Interviewer: A histidine in a loop stands out on this target, a DUF6966 domain-containing protein, amid a mostly helical site.

The target reads: MKQTDIYTEALICLRSILLADHPEFQNWIDWLERDIEDWNQRREVAHHLQAYGGMSSFNDLPSMRGNHNYIFGFLKSVCYAFGHLYGKREGISPEALMEECLHDVEQAAYHPHKALNRAIAQHLVQGDLQENLDRL

The starting nanobody, numbered sequentially along its chain, reads: QVQLVQSGGGLVQAGGSLRLSCAASVRIEDILLMGWYRQAPGKQRELVADIDSDGDTYYADSGKGRFTISRDNAKNTVYLQMNRLKPEDTAVYYCHALYADGLIGSAWGQGTQVTVSS

Predicted starting complex, target first:
């Protein structure tokens, strides 16, 4: 099995959910594809961070369908946290930083359902969350 | 496969109360999240309340302050206590669970009608 880094996996899951639930938002689907490319090729996060500013931003998307909504909300917060912290923490690898972000967002008071978030984080780290999305 | 069996709906006058029950086929301590959705005629299914395995609860605005979700681990059952019912609460109520089964799985109960007369 090809090992995809955790941040890439999170972006892919966000894109997959958006494609499944709101294919009319091709602009954001394409936006996430570029985010994945920027990270994989250049270790850049600036484009993803721009998604969260202003009107009609990534935060203004309608709710995802059913169970996808829980996963989308959690991963969005995790990727936002990672984007703001990457390059600012000394002596930490991107993988270790993602694990810290997963834990911190899991524990944040504004993210209810800690047990569910813990399970989402586990599957993201294990690399099988994308397979899970098709079952949900 | 998790199975969810609902009970406790019915017809009630406005201002009255009902308690909905949802029994799970597995230990609810092992279920990641359980909750209640409702669907009124001509509307989309909407979240009402949920509770996770740590006991953290969420309430949608439509029932906040009137509805209480709780669990009884010994009976593998989650309850929705609905007080001060309004005609607008008339809907089919569905129990919902997210659970671990290698991957995250989901299950729905069969639905129960709640009718609130004016």
């Amino acid at each position: 099995m090809k090992q995809t880094d955790i941040y890439t996996e999170a972006l892919i899951c966000l894109r997959s959910i958006l494609l499944a639930d709101h294919p009319e938002f091709q602009n954001w689907i394409d936006w996430l594809e570029r985010d994945i490319e920027d990270w994989n090729q250049r270790r850049e996060v600036a484009h993803h961070l721009q998604a969260y500013g202003g009107m009609s931003s990534f935060n203004d998307l309608p709710s995802m369908r059913g169970n996808h909504n829980y996963i989308f909300g959690f991963l969005k917060s995790v990727c936002y946290a990672f984007g703001h912290l990457y390059g600012k923490r000394e002596g930490i690898s991107p993988e270790a930083l993602m694990e810290e972000c997963l834990h911190d967002v899991e524990q944040a008071a504004y993210h209810p359902h800690k047990a569910l978030n813990r399970a989402i984080a586990q599957h993201l780290v294990q690399g099988d969350l994308q397979e899970n999305l098709d079952r949900l | 496969q998790v199975q969810l069996v609902q009970s406790g709906g019915g017809l009630v006058q406005a201002g009255g109360s009902l308690r909905l029950s949802c029994a799970a086929s597995v230990r609810i301590e092992d279920i990641l999240l359980m909750g209640w959705y409702r669907q009124a005629p001509g509307k989309q299914r909407e979240l009402v309340a949920d509770i996770d395995s740590d006991g953290d609860t969420y309430y949608a605005d439509s029932g906040k302050g009137r509805f209480t979700i709780s669990r009884d681990n010994a009976k593998n059952t989650v309850y929705l206590q609905m007080n001060r019912l309004k005609p607008e609460d008339t809907a089919v109520y569905y129990c919902h669970a997210l659970y671990a089964d290698g991957l995250i799985g989901s299950a729905w109960g069969q639905g129960t009608q709640v009718t609130v007369s004016s």

How do they meet?

Designer: That histidine, the target's His113, faces the binder's CDR1 and CDR2, as does nearby Tyr70. CDR3 reaches across to the target's His123 and Asn132. All structures and outcomes here are computed, not measured. Each mutant alters the nanobody and is compared with the reference, the best design so far.

Interviewer: What is your verdict on Tyr58 to His, in CDR2?

Designer: Favourable; predicted binding rises, making this the reference. Tyrosine only grazes the target's His113, whereas histidine hydrogen-bonds to its Tyr70 and rests against Tyr70 and Pro112. The smaller ring may fit better, although binder Tyr37 and His96 lose their hydrogen bonds.

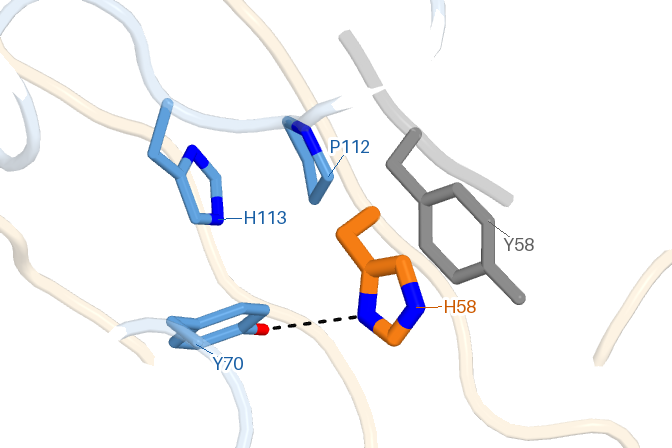
Tyr58 to His, with the old side chain gray, the new one orange, and target Tyr70, Pro112 and His113 blue. Throughout, dashed lines are the polar contacts of just the one model drawn; the discussion ignores those that don't recur across predictions.

Interviewer: What does Asp56 to Tyr, also in CDR2, do?

Designer: It weakens predicted binding. The backbone hydrogen bond to target His113 survives, but packing shifts from His113 to Lys114, and binder His58 leaves Pro112. Losing a negative charge near a lysine may also hurt.

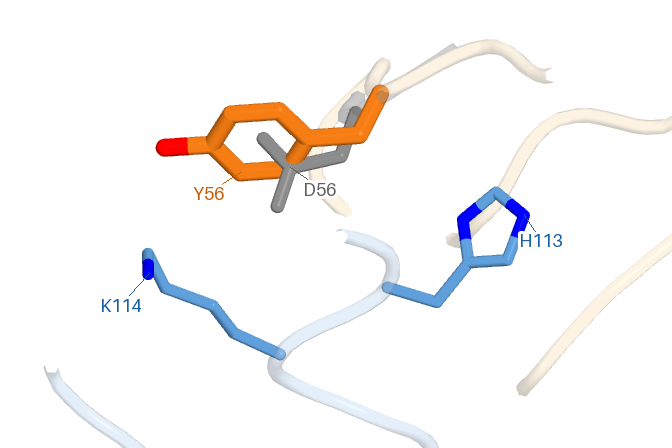
Asp56 to Tyr beside target His113 and Lys114.

Interviewer: Summarise the consequence of Ile104 to Leu, in CDR3.

Designer: Essentially unaltered binding is expected, so the reference stands. Both isomers nestle against target His123, Asn132 and Leu136. Leucine adds a backbone hydrogen bond to Arg135, while binder Asp52 loses one to Ala115.

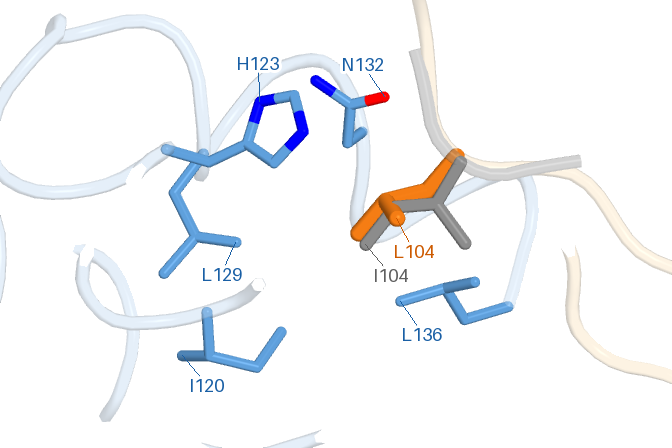
Ile104 to Leu among target His123, Asn132 and Leu136.

Interviewer: True or false: Ser106 to Thr, in CDR3, boosts affinity.

Designer: True, by prediction, and it is carried forward. Serine just brushes target Arg135; threonine lies against Leu136, plausibly through its extra methyl group. Binder His96 also regains its hydrogen bond to Asn67.

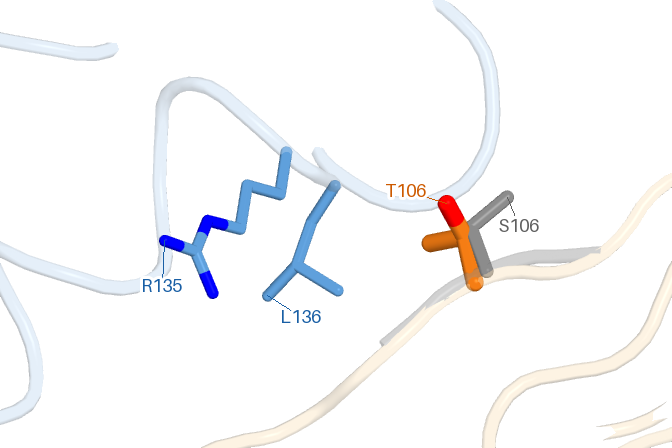
Ser106 to Thr near target Arg135 and Leu136.

Interviewer: With Thr106 present, is Ile104 to Leu better, worse or equivalent?

Designer: Equivalent in the model, and not kept. The packing partners are unchanged. Binder Leu104 and Thr106 gain hydrogen bonds with target Arg135, while binder Leu103 slips off Asp128.

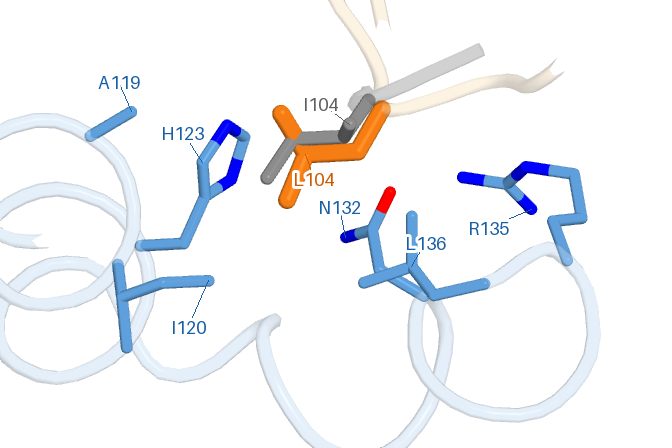
Ile104 to Leu with target His123, Asn132, Arg135 and Leu136.

Interviewer: Your verdict on Thr57 to Pro, His58 to Tyr, Leu98 to Val and Ile104 to Thr together?

Designer: Very unfavourable; predicted binding drops sharply, and no reliable pose emerges. Proline constrains the CDR2 backbone, and His58's bond to target Tyr70 is at stake. In CDR3, shorter side chains replace those covering target Leu116 and Leu136. No single mutation can be blamed.

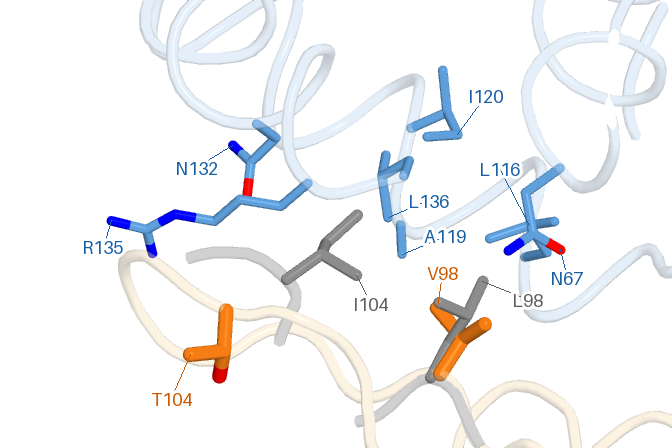
Ile104 to Thr and Leu98 to Val, overlaid on the reference's pose near target Asn67, Leu116, Asn132 and Leu136.

Interviewer: What does Leu103 to Val, in CDR3, do?

Designer: It greatly weakens predicted binding. Leucine spans target Asp128, Asn132 and Arg135, and the mutant has no trustworthy pose. Valine's shorter reach may matter in this particular loop sequence.

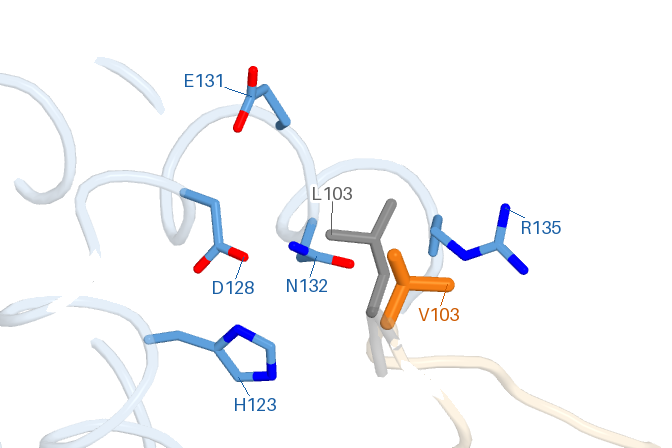
Leu103 to Val near target Asp128, Asn132 and Arg135.

Interviewer: Sum up Leu32 to Ile, in CDR1.

Designer: Enhanced binding is predicted, giving a new reference. The side chain moves from target Ala119 to Leu116, perhaps a better hydrophobic match, though binder Asp56 loses contact with His113.

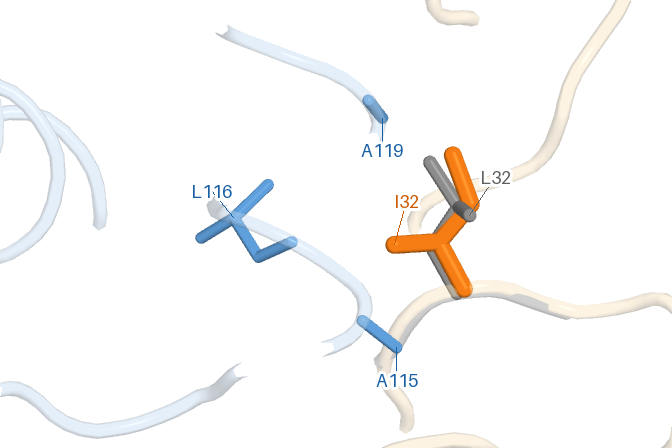
Leu32 to Ile facing target Ala115, Leu116 and Ala119.

Interviewer: True or false: with Ile32 present, Ile104 to Leu raises affinity.

Designer: False; computed affinity stays about level, and Ile104 remains. Leucine again adds a backbone bond to target Arg135, and binder Thr106 picks up packing on Leu136, without evident benefit.

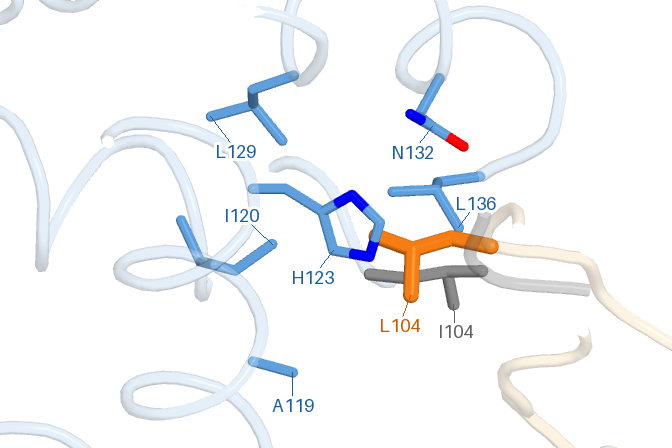
Ile104 to Leu beside target His123, Asn132 and Leu136.

Interviewer: Evaluate this combination: His58 to Tyr, Leu103 to Val, Ile104 to Leu and Gly105 to Gln.

Designer: A better binder by prediction, and the whole set enters the reference. Tyr58 gives up the hydrogen bond to target Tyr70. Val103 keeps only Asn132, Leu104 keeps His123 and Leu136, and Gln105 skims Arg135 and Leu136, where glycine had no lasting contact. Binder Asp54 and Thr106 gain packing on Ala115 and Leu136.

These contacts don't readily explain the gain, and no mutation can take sole credit. Val103 fares badly alone, so its surroundings evidently matter.

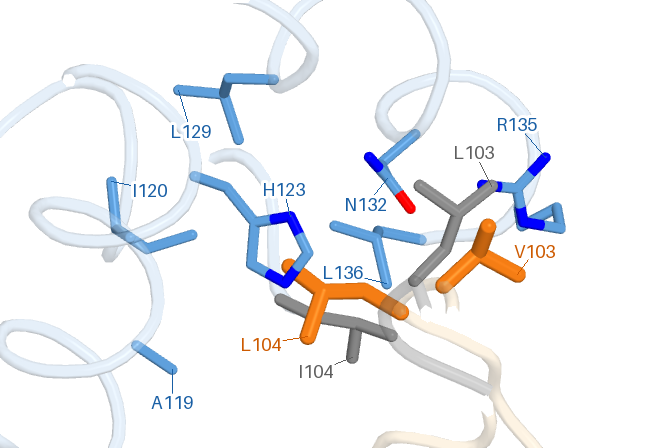
Ile104 to Leu and Leu103 to Val near target His123, Asn132, Arg135 and Leu136.

Interviewer: What verdict does Leu104 to Phe get?

Designer: Unfavourable; modelled binding goes down. The ring adds target Ala119, Ile120 and Asn132 to its partners, but binder His96 loses its bond to Asn67, and binder Leu98 leaves Asn67 and Leu116. The extra bulk may displace the rest of CDR3.

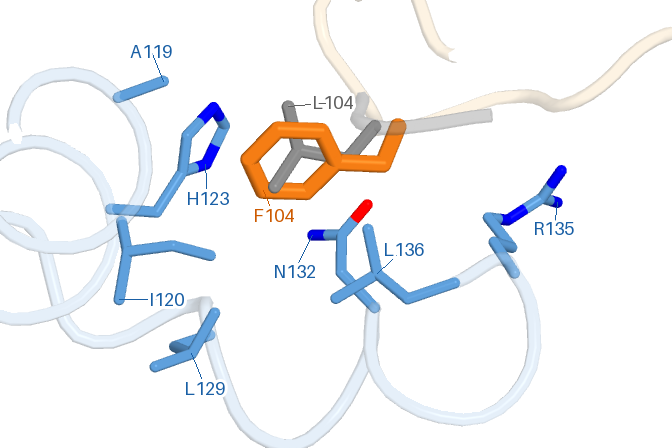
Leu104 to Phe among target Ala119, Ile120, His123, Asn132 and Leu136.

Interviewer: What does Leu33 to Phe, in CDR1, do?

Designer: It weakens predicted binding severely. Leucine sits against target Tyr70 and His113; phenylalanine keeps Tyr70 but trades His113 for Asn67 and Leu116. Binder Tyr37 gains bonds to Asn67, yet binder Asp50 loses its His113 hydrogen bond and Tyr70 packing. The ring probably crowds this polar cluster.

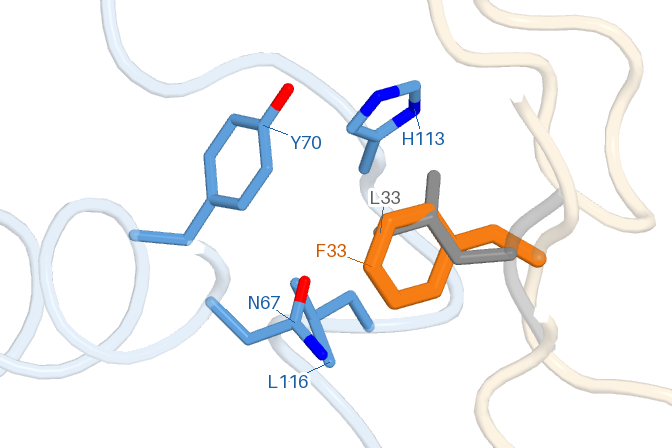
Leu33 to Phe with target Asn67, Tyr70, His113 and Leu116.

Interviewer: Summarise Leu33 to Ile.

Designer: Predicted binding is about the same, so Leu33 stays. Isoleucine retains target Tyr70 and His113 and adds Leu116. The spot seems to accept different branching at the same size.

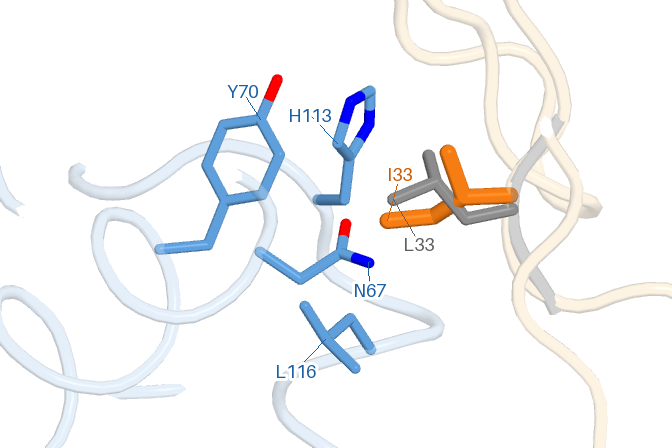
Leu33 to Ile against target Tyr70, His113 and Leu116.

Interviewer: True or false: Asp54 to Arg, in CDR2, improves affinity.

Designer: False; expected affinity falls steeply, with no dependable pose. Aspartate touches target Ala115 and forms a salt bridge with Arg118. Arginine would bring like charges together there, the likely cause.

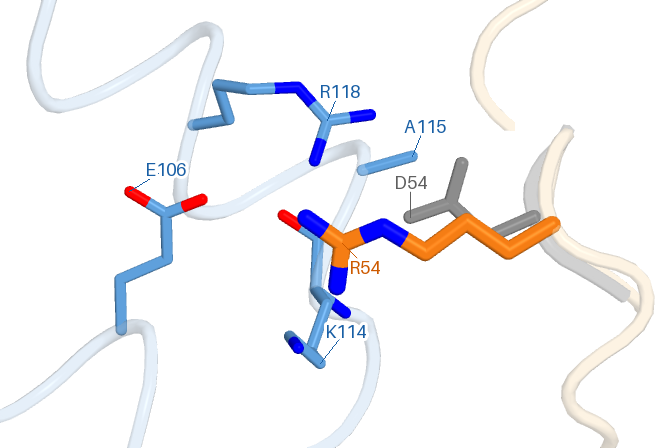
Asp54 to Arg, overlaid on the reference's pose near target Lys114, Ala115 and Arg118.

Interviewer: Is Val103 to Tyr better, worse or equivalent?

Designer: Equivalent, by prediction, and Val103 stays. Contact moves from target Asn132 to Arg135, apparently an even trade.

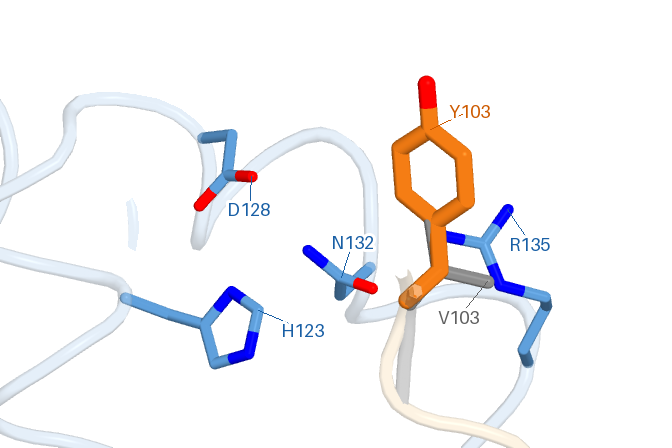
Val103 to Tyr near target Asn132 and Arg135.

Interviewer: Your verdict on Asp52 to Tyr, in CDR2?

Designer: Strongly unfavourable for predicted binding, and the model cannot place the mutant with confidence. Aspartate tucks against target His113 and Ala115 and hydrogen-bonds to the backbone of Lys114 and Ala115. A carboxylate suits the exposed amides at the start of a helix; a bulky ring probably cannot substitute.

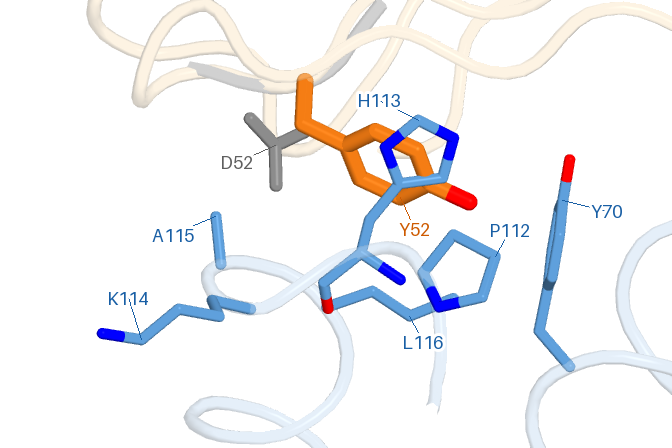
Asp52 to Tyr, overlaid on the reference's pose by target His113, Lys114 and Ala115.

Interviewer: What does Leu98 to Phe, in CDR3, do?

Designer: It markedly weakens computed binding. Phenylalanine keeps target Asn67 and Leu116 and reaches Leu136. However, binder His96 loses its Asn67 bond, and binder Thr106 switches from the Arg135 backbone to Asn67. The ring appears to disturb its neighbours.

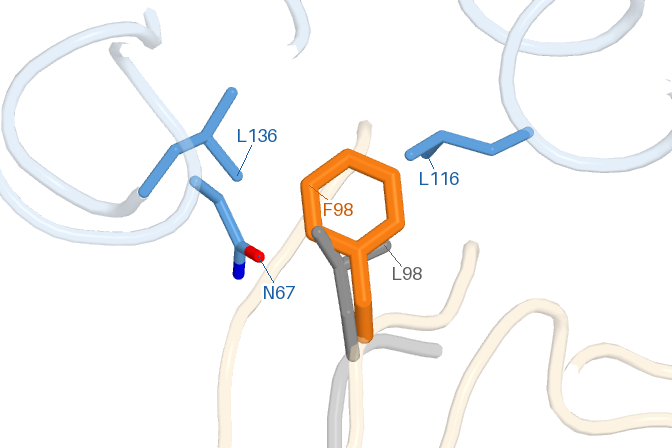
Leu98 to Phe among target Asn67, Leu116 and Leu136.

Interviewer: Which design comes out best overall?

Designer: The reference carrying Ile32, Val103, Leu104, Gln105 and Thr106, with position 58 back to tyrosine. It is predicted to bind far better than the start, with a confidently modelled interface.

Its sequence is: QVQLVQSGGGLVQAGGSLRLSCAASVRIEDIILMGWYRQAPGKQRELVADIDSDGDTYYADSGKGRFTISRDNAKNTVYLQMNRLKPEDTAVYYCHALYADGVLQTAWGQGTQVTVSS

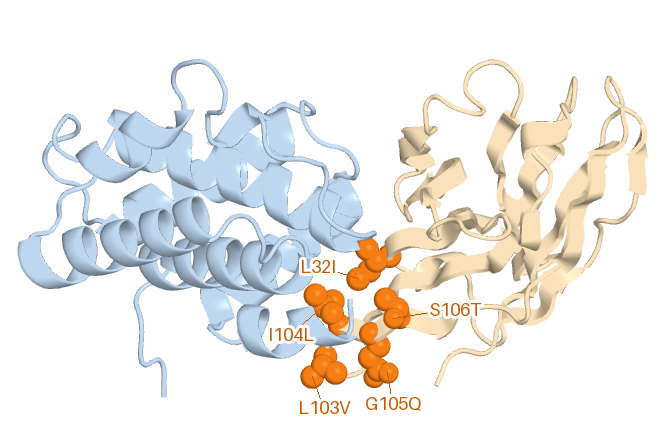
The final complex, with the target pale blue, the binder pale orange and side chains differing from the start as orange spheres.

Interviewer: So what does this target want from a binder?

Designer: The predictions favour small acidic side chains in CDR2: Asp50 bonding to target Tyr70 and His113, Asp52 capping the helix at Lys114 and Ala115, and Asp54 pairing with Arg118. Aspartate also beats tyrosine at binder position 56.

Elsewhere they favour medium aliphatic side chains: isoleucine at 32 and leucine at 98 against target Leu116, leucine or isoleucine at 33 against Tyr70 and His113, and either at 104 against His123 and Leu136. Binder Thr106 suits Leu136, and the favoured mutants mostly preserve the bond from binder His96 to target Asn67. Binder positions 58 and 103 depend on context.

They disfavour a positive charge at 54 and aromatic rings at 33, 52, 56, 98 and 104. A bigger side chain can touch more of this target while apparently costing its neighbours their hold.